# Editing a minibinder against a clostridial protein

The target is a copper amine oxidase-like N-terminal domain-containing protein from an unclassified Clostridium.

Target sequence: MSSLSYSQITGTISEITSYEKNCCHQLISINTAYGPASIVLSPNTYVAENETLCPGMTITAFYDTNQPVPLIYPPRYQAVAIAVLKDDETVALHYFNNNLVASDDSLVLNLSESTVIKTANGQYYNCKPGGNILLVYYHTTTRSIPPQTTPHKIIVFCQY

Starting binder sequence: QSLEEKFREYMAKLERLAKKLGLKNANFLFIYVPKLVENPDPFEELVEEVENEPDKKKALEKFLAFFKKNFPDDERGIRKLERKVEKAIKSQ

Predicted starting complex, target first:
């Protein structure tokens, strides 16, 4: 659980095609600030808020950094989760402990009364969200080390 | 000689440097490769400097300085690299 390591790539979708002739898998081409990348979406990929992805959307894709990336161009990443970004949102995916500190010390969360917390299947979450993998939506952070933020939205990936 | 072959070559060079430097999970740097191919001389100099630097801490500092200089507007990506370099230095 806390051994999971995610990285992320953000870009604007330019094209979506079938991947390996399988309609349940898609190859999502994105343009990033530094060049193209490809994201593989599979049936196991969590697409936040049931969004239907289409060209023109800005997304962040998260992938498991423990998996190798083939040396092909453009770089191709297997997505575990995809979020559609709105209005200059930033998203992060980490395990957060009970003090709401990300497992890699990259971010600390200070919740507000306006923070919307839901489960991955869209139900309101009424408990403290720490101790879970969280998809966290925010705009700005403090300049502290680690940076702190008050997110406007959190999606909780509950353990079974 | 094709552009795609050059891109793959640079991805392989980045992977080799990251492995030598003990930087785990550094494939997020591949996103920068198109820009590195557009201006190859500074990157080729970095590869030589890192591969010929016996002091791992100095090599890590040169690696980080290169990306901070060439991609200063990617604050998120640069901070991620900084954290990885700090961890790699501490694990020596």
């Amino acid at each position: 659980m806390s051994s999971l390591s995610y990285s992320q790539i953000t870009g604007t979708i330019s094209e979506i095609t079938s991947y390996e002739k399988n309609c349940c898998h898609q190859l999502i081409s994105i343009n990033t600030a530094y060049g193209p990348a490809s994201i593989v979406l599979s049936p196991n990929t969590y697409v936040a808020e049931n969004e239907t992805l289409c060209p023109g959307m800005t997304i962040t894709a998260f992938y498991d950094t423990n998996q190798p990336v083939p040396l092909i161009y453009p770089p191709r990443y297997q997505a575990v989760a995809i979020a559609v970004l709105k209005d200059d949102e930033t998203v992060a995916l980490h395990y957060f402990n009970n003090n709401l500190v990300a497992s890699d010390d990259s971010l600390v969360l200070n919740l507000s009364e306006s923070t919307v917390i839901k489960t991955a299947n869209g139900q309101y979450y009424n408990c403290k969200p720490g101790g879970n993998i969280l998809l966290v939506y925010y705009h700005t952070t403090t300049r502290s080390i680690p940076p702190q933020t008050t997110p406007h939205k959190i999606i909780v990936f509950c353990q079974y | 000689q094709s552009l795609e072959e050059k891109f793959r070559e640079y991805m392989a060079k980045l992977e080799r440097l990251a492995k030598k430097l003990g930087l785990k999970n550094a494939n997020f740097l591949f996103i920068y490769v198109p820009k590195l191919v557009e201006n190859p001389d500074p990157f080729e100099e970095l590869v030589e400097e890192v591969e010929n630097e016996p002091d791992k801490k100095k090599a890590l500092e040169k690696f980080l300085a290169f990306f901070k200089k060439n991609f200063p507007d990617d604050e998120r990506g640069i901070r991620k690299l900084e954290r990885k370099v700090e961890k790699a230095i501490k694990s020596q």

Every structure and binding effect here is computed, so each is a plausible estimate rather than a measurement.

## The first two helices

Q: What happens when the binder takes Phe7Glu, Asn25Pro, Phe28Met and Lys35Leu? Phe7 rests on target Tyr73, Asn25 meets target Thr65, Phe28's backbone hydrogen-bonds to target Tyr63, and Lys35 grazes target Ala33 and Tyr34.

A: Predicted binding is much weaker, and the start remains the working design. The binder cannot be placed reliably, so no contacts reveal which edit is responsible.

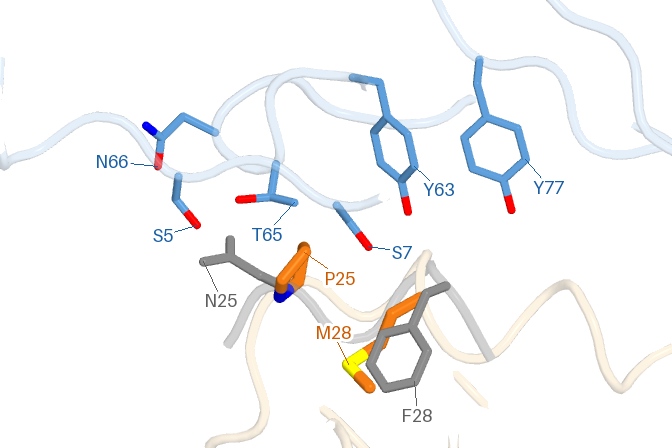
Asn25Pro and Phe28Met are overlaid on the earlier pose near target Tyr63 and Thr65, with old side chains gray, new ones orange and target residues blue. The close-ups each come from a single predicted structure, whose polar contacts are dashed; a bond that most other predictions lack is treated as absent in the text.

Q: What about Phe7Pro and Arg8Glu in helix 1, where Phe7 touches target Tyr73 and Arg8 lies against target Leu71 and Ile72?

A: The modelled interface improves, and both edits are kept. Pro7 still meets target Tyr73, while Glu8 contacts target Ile72 and Tyr73 and hydrogen-bonds to the latter's backbone. Binder Met11 also reaches that tyrosine, and Lys35 settles against target Tyr34. Together, the edits may seat this target loop more snugly.

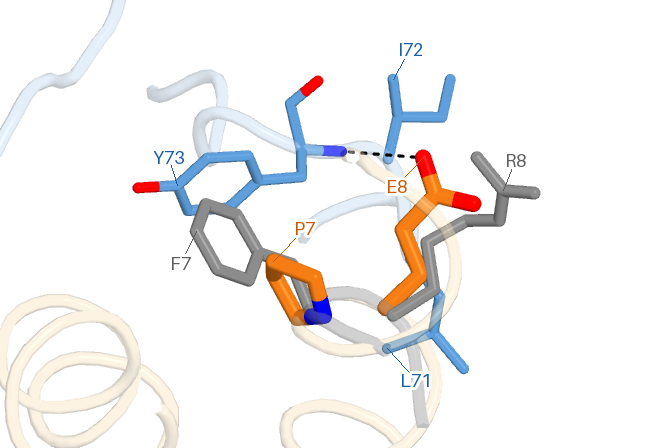
Arg8Glu and Phe7Pro appear beside target Leu71, Ile72 and Tyr73.

Q: How does Asn27Asp fare in helix 2? Asn27 touches target Val69 and hydrogen-bonds to target Tyr63, Tyr77 and the Gln67 backbone.

A: It is predicted to be neutral, so Asn27 stays. Aspartate loses the bond to target Gln67 but keeps the other contacts, probably because its shape is so similar.

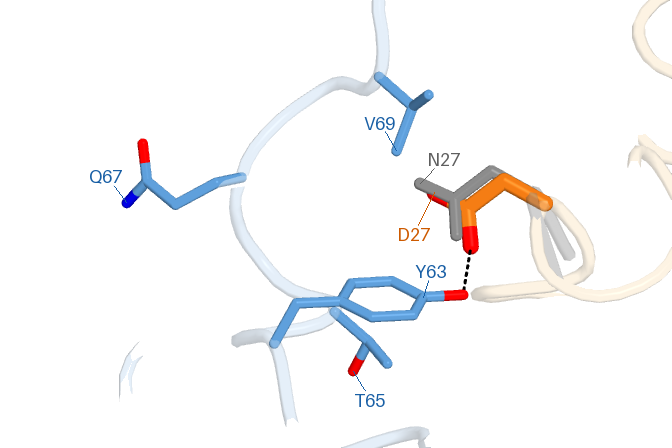
Asn27Asp is shown with target Tyr63, Gln67 and Val69.

Q: What do Ile31Leu and Asp74His do? Ile31 sits against target Ile9 and Thr32, and Asp74, in a binder loop, against target Tyr34.

A: They are predicted to weaken binding greatly and are dropped. Both positions keep their partners, and Leu31 adds target Tyr34 and Tyr77, although binder Asn27 loses its bond to target Tyr63. These contacts do not readily explain so large a decline.

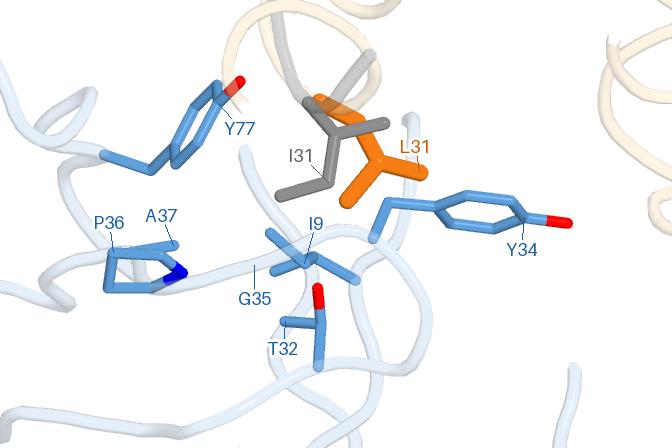
Ile31Leu is shown among target Ile9, Thr32, Tyr34 and Tyr77.

Q: Binder Pro7 lies against target Tyr73. What follows from Pro7Ile?

A: The modelled interface deteriorates sharply, so Pro7 stays. Ile7 still touches the tyrosine, but binder Glu8 and Met11 no longer pack against it, and Met11 also loses target Pro75. The bulkier, branched side chain may hold the target loop away from these neighbours.

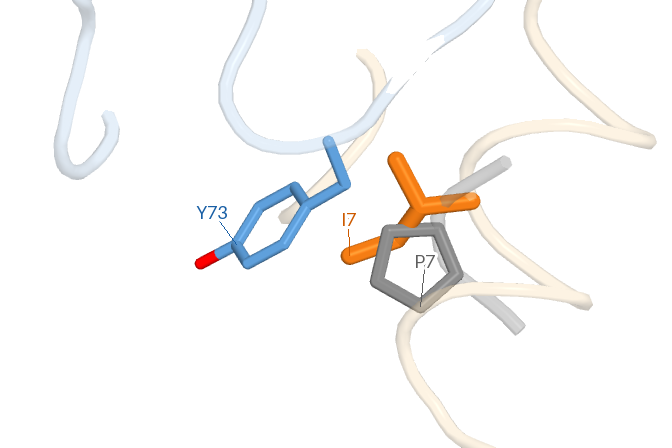
Pro7Ile appears next to target Tyr73.

Q: What comes of combining Asn25Ser, Asn27Ile, Ile31Trp and Pro34Ile? Asn25 contacts target Thr65 and Asn66, and Asn27 bonds to target Tyr63, Gln67 and Tyr77. Ile31 meets target Ile9 and Thr32, and Pro34 target Gly35 and Tyr73.

A: Predicted binding is far weaker, and the design, which finds no dependable position, is discarded. Lost hydrogen bonding and added bulk along helix 2 are both plausible causes.

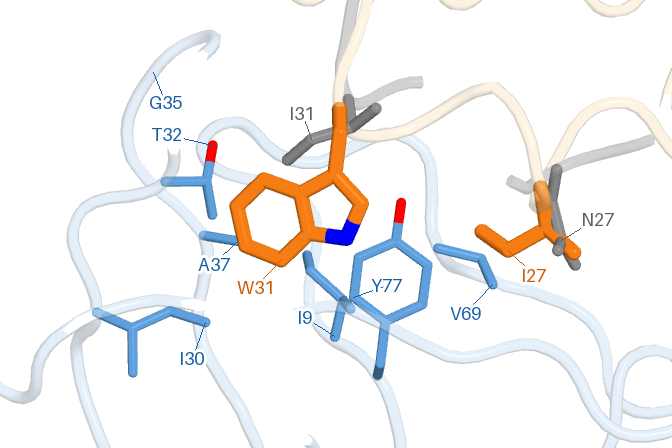
Ile31Trp and Asn27Ile are overlaid on the earlier pose near target Ile9, Thr32, Val69 and Tyr77.

Q: And Pro34Ala alone, replacing the ring that touches target Gly35 and Tyr73?

A: Predicted binding is much stronger, and Ala34 joins the working design. Alanine only brushes the target, while binder Val33 gains contact with target Tyr73 and Phe28 loses its backbone bond to target Tyr63. Proline lacks the backbone NH that helices use for hydrogen bonding, so the benefit may come from a better-formed helix 2.

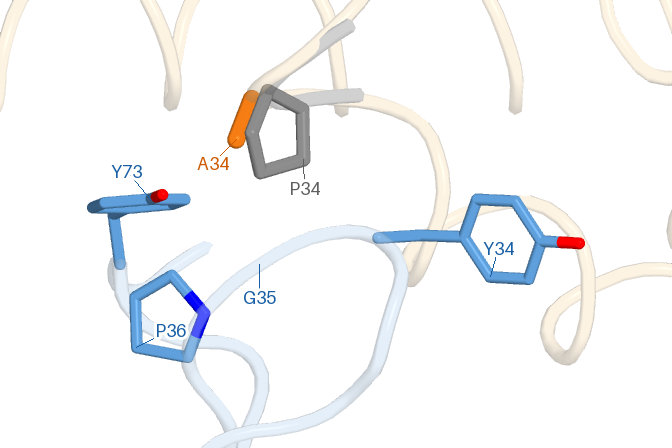
Pro34Ala is shown with target Tyr34, Gly35, Pro36 and Tyr73.

## Around target Tyr34 and Ser7

Q: How do Asp73Val and Asp74Tyr affect the binder loop? Asp73 skims target Tyr34, while Asp74 leans on it and hydrogen-bonds to it through the binder backbone.

A: The pair is predicted to be strongly deleterious, so both aspartates stay. No trustworthy complex emerges. Aspartate often supports turns, and larger, more hydrophobic residues may reshape this loop.

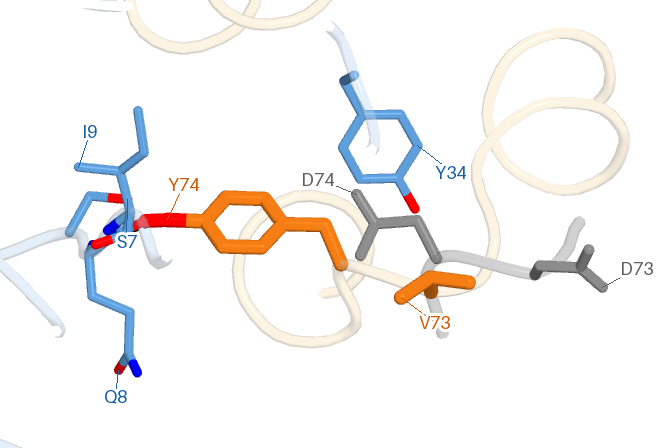
Asp74Tyr and Asp73Val appear with target Ser7, Gln8, Ile9 and Tyr34.

Q: What about Ala12Leu, Phe28Arg, Ile31Leu and Asp74Asn? Ala12 grazes target Leu71, and Phe28 now only brushes target Ser7, Tyr63 and Tyr77. Ile31 contacts target Ile9 and Thr32, and Asp74 target Tyr34.

A: Predicted binding is much weaker, the binder's placement is uncertain, and nothing is kept. Ile31Leu and an Asp74 replacement again coincide with a large decline, which casts suspicion on both without separating them.

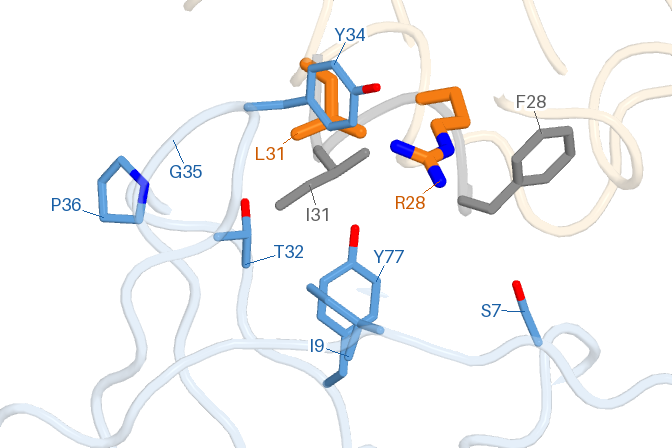
Ile31Leu and Phe28Arg are overlaid on the earlier pose near target Ser7, Ile9 and Thr32.

Q: Binder Tyr32 rests on target Tyr34, and Lys80 in helix 5 hydrogen-bonds to target Ser7. What do Tyr32Leu and Lys80Thr do?

A: They are predicted to weaken binding severely and are set aside. Without a reliable complex the cause is unclear, but leucine lacks a flat aromatic face, and threonine may be too short to reach the serine.

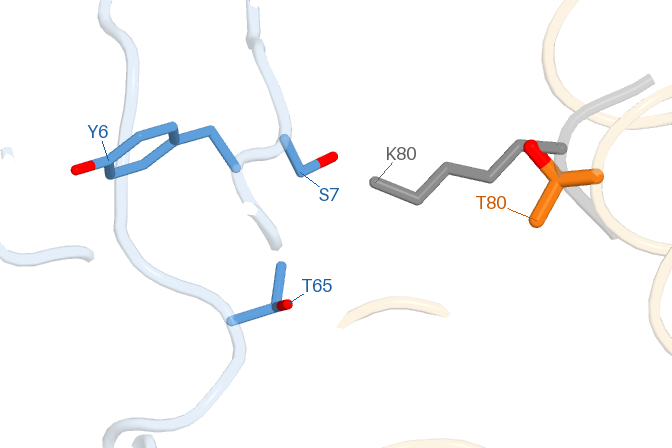
Lys80Thr is overlaid on the earlier pose near target Tyr6, Ser7 and Thr65.

## Across target Ser7 and Tyr73

Q: How does a design with Glu4Lys, Pro7Ala, Phe28Glu and Asn70Gln fare? Glu4 grazes target Tyr73, Pro7 sits against it, Phe28 skims target Ser7, Tyr63 and Tyr77, and Asn70 has no consistent partner.

A: The modelled interface improves, and all four edits enter the working design. Lys4 hydrogen-bonds to the backbone of target Tyr73, Ala7 retains its contact, and Gln70 stays unengaged. Glu28 bonds to target Ser7 and touches target Thr65. Nearby, binder Lys24 bonds to target Asn66, and Asn25 trades packing for a bond to the backbone of target Thr65. Glutamate plausibly suits this hydroxyl-rich patch, though no edit can claim the gain alone.

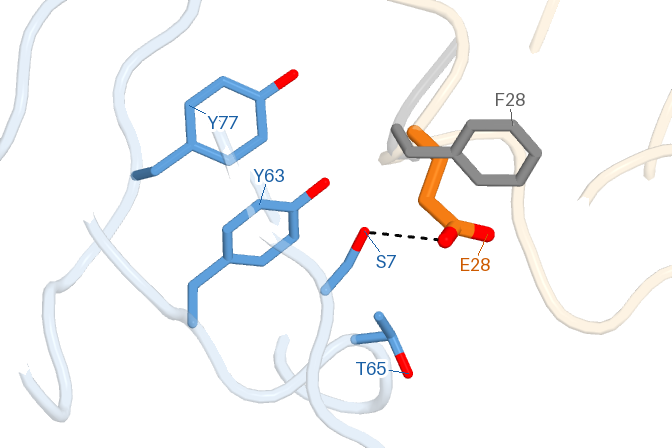
Phe28Glu is shown among target Ser7, Tyr63, Thr65 and Tyr77.

Q: What follows from Ala7Gly, Glu8Arg, Glu28Arg and Lys35Tyr? Ala7 and Glu8 hold target Tyr73, with Glu8 also on target Ile72. Glu28 meets target Ser7 and Thr65, and Lys35 target Tyr34.

A: Predicted binding is weaker, and the edits are dropped. Gly7 and Tyr35 hardly reach their tyrosines, Arg8 shifts to target Leu71, and Arg28 moves to target Gln8, Ile9 and Tyr63. Binder Lys4 and Lys24 lose their hydrogen bonds. New bonds form elsewhere, but apparently do not offset a looser hold on target Tyr73.

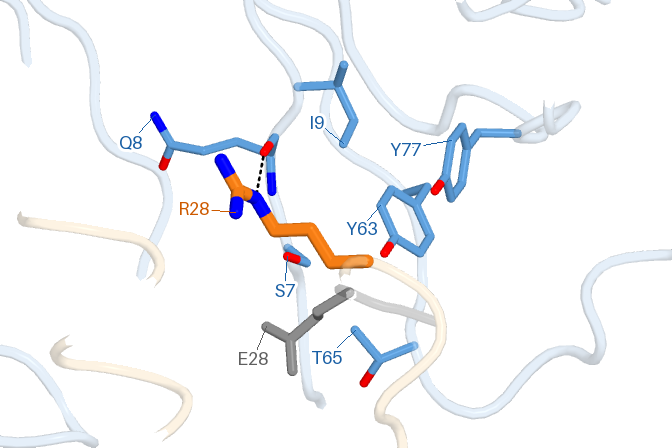
Glu28Arg appears with target Ser7, Gln8, Ile9 and Tyr63.

## The aromatic and aliphatic contacts

Q: Binder Tyr32 lies against target Tyr34. What does removing its hydroxyl with Tyr32Phe do?

A: Predicted binding is essentially unchanged, and Tyr32 stays. Phenylalanine makes the same contact, suggesting that the ring does the work.

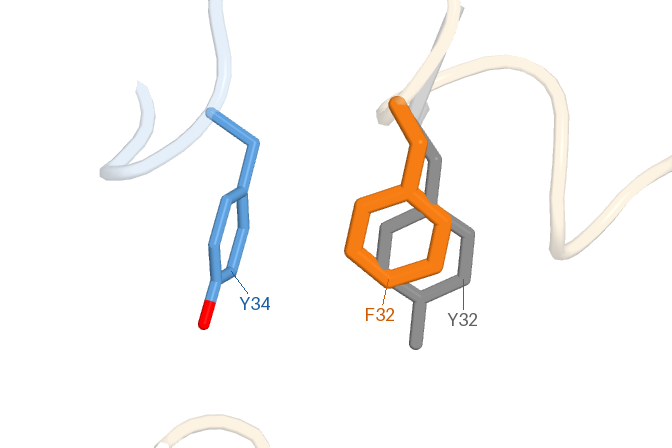
Tyr32Phe is shown beside target Tyr34.

Q: What about Ile31Val, which shortens the side chain touching target Ile9 and Thr32?

A: It is predicted to be neutral and is not adopted. Valine keeps target Ile9 but gives up target Thr32. Like isoleucine, and unlike leucine or tryptophan, it branches next to the backbone, a shape this site may prefer.

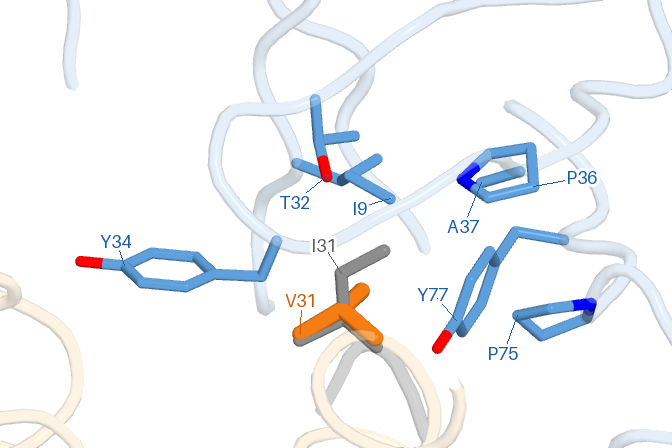
Ile31Val appears among target Ile9, Thr32, Ala37 and Tyr77.

Q: Neither binder Glu15 nor Lys87 touches the target consistently. How do Glu15His and Lys87Arg fare?

A: Predicted binding is about the same, so the working design stands. His15 just brushes target Leu71, and Arg87 finds no regular partner. Binder Lys24 loses its bond to target Asn66 and Glu28 its contact with target Thr65, hinting that both interactions are dispensable.

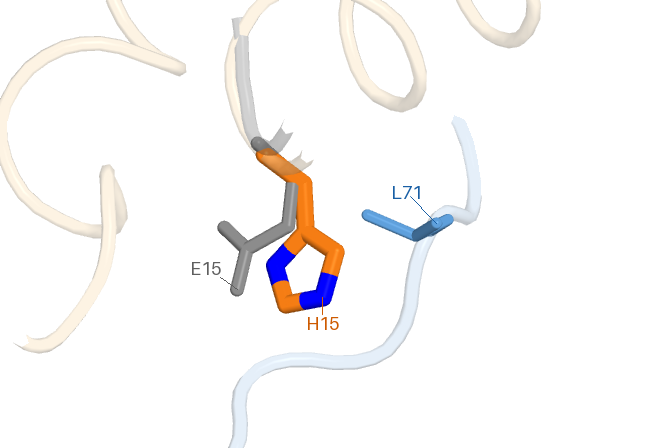
Glu15His is shown near target Leu71.

Q: What happens with Glu8Asp, Phe30Leu, Val33Lys and Asp74Tyr? Glu8 contacts target Ile72 and Tyr73, and Phe30 nestles against target Val69, Leu71 and Pro75. Val33 touches target Tyr73, and Asp74 target Tyr34.

A: The modelled interface deteriorates badly, leaving no credible docking, and the edits are rejected. Shorter side chains and a new charge may fit the hydrophobic target loop poorly, but Asp74Tyr also appears in an earlier steep decline.

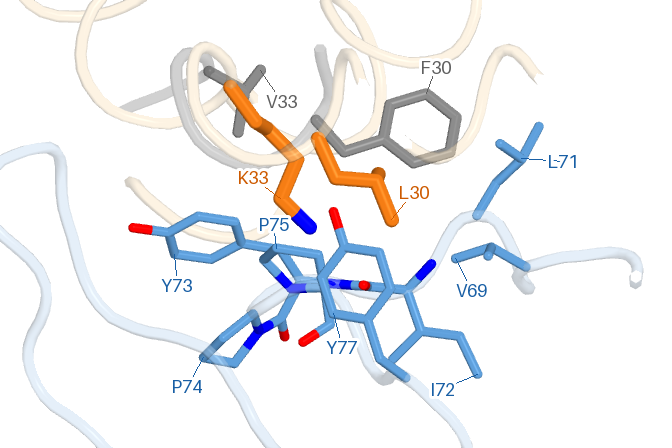
Phe30Leu and Val33Lys are overlaid on the earlier pose near target Val69, Leu71, Tyr73 and Pro75.

## The whole interface

The best design carries Glu4Lys, Phe7Ala, Arg8Glu, Phe28Glu, Pro34Ala and Asn70Gln. Its predicted binding is much stronger than the start's, and its interface is modelled with confidence.

Final binder sequence: QSLKEKAEEYMAKLERLAKKLGLKNANELFIYVAKLVENPDPFEELVEEVENEPDKKKALEKFLAFFKKQFPDDERGIRKLERKVEKAIKSQ

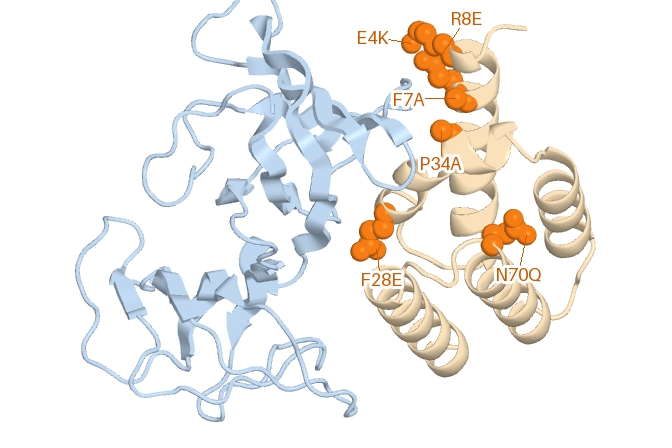
The final complex shows the target in pale blue, the binder in pale orange and side chains that differ from the start as orange spheres.

The predictions favor a binder that wraps the target's hydrophobic loop from Val69 to Pro75. Binder Met11 and Phe30 supply broad nonpolar surfaces, Leu3, Ala7, Val33 and Ala34 gather around target Tyr73, and Lys4 and Glu8 bond to its backbone. A compact residue suits binder position 7, and alanine in place of proline at 34 gives the clearest single gain.

Elsewhere, they favor isoleucine or valine at binder position 31 against target Ile9, and an aromatic ring at 32 joining Phe71 and Asp74 around target Tyr34. The polar patch is matched by hydrogen-bonding residues: asparagine or aspartate at binder position 27, with Glu28 and Lys80 facing target Ser7.

The predictions argue directly against isoleucine at binder position 7. Combined edits suggest, less certainly, avoiding leucine or tryptophan at 31, arginine at 28, shorter side chains at 30 and 80, and replacement of Asp74.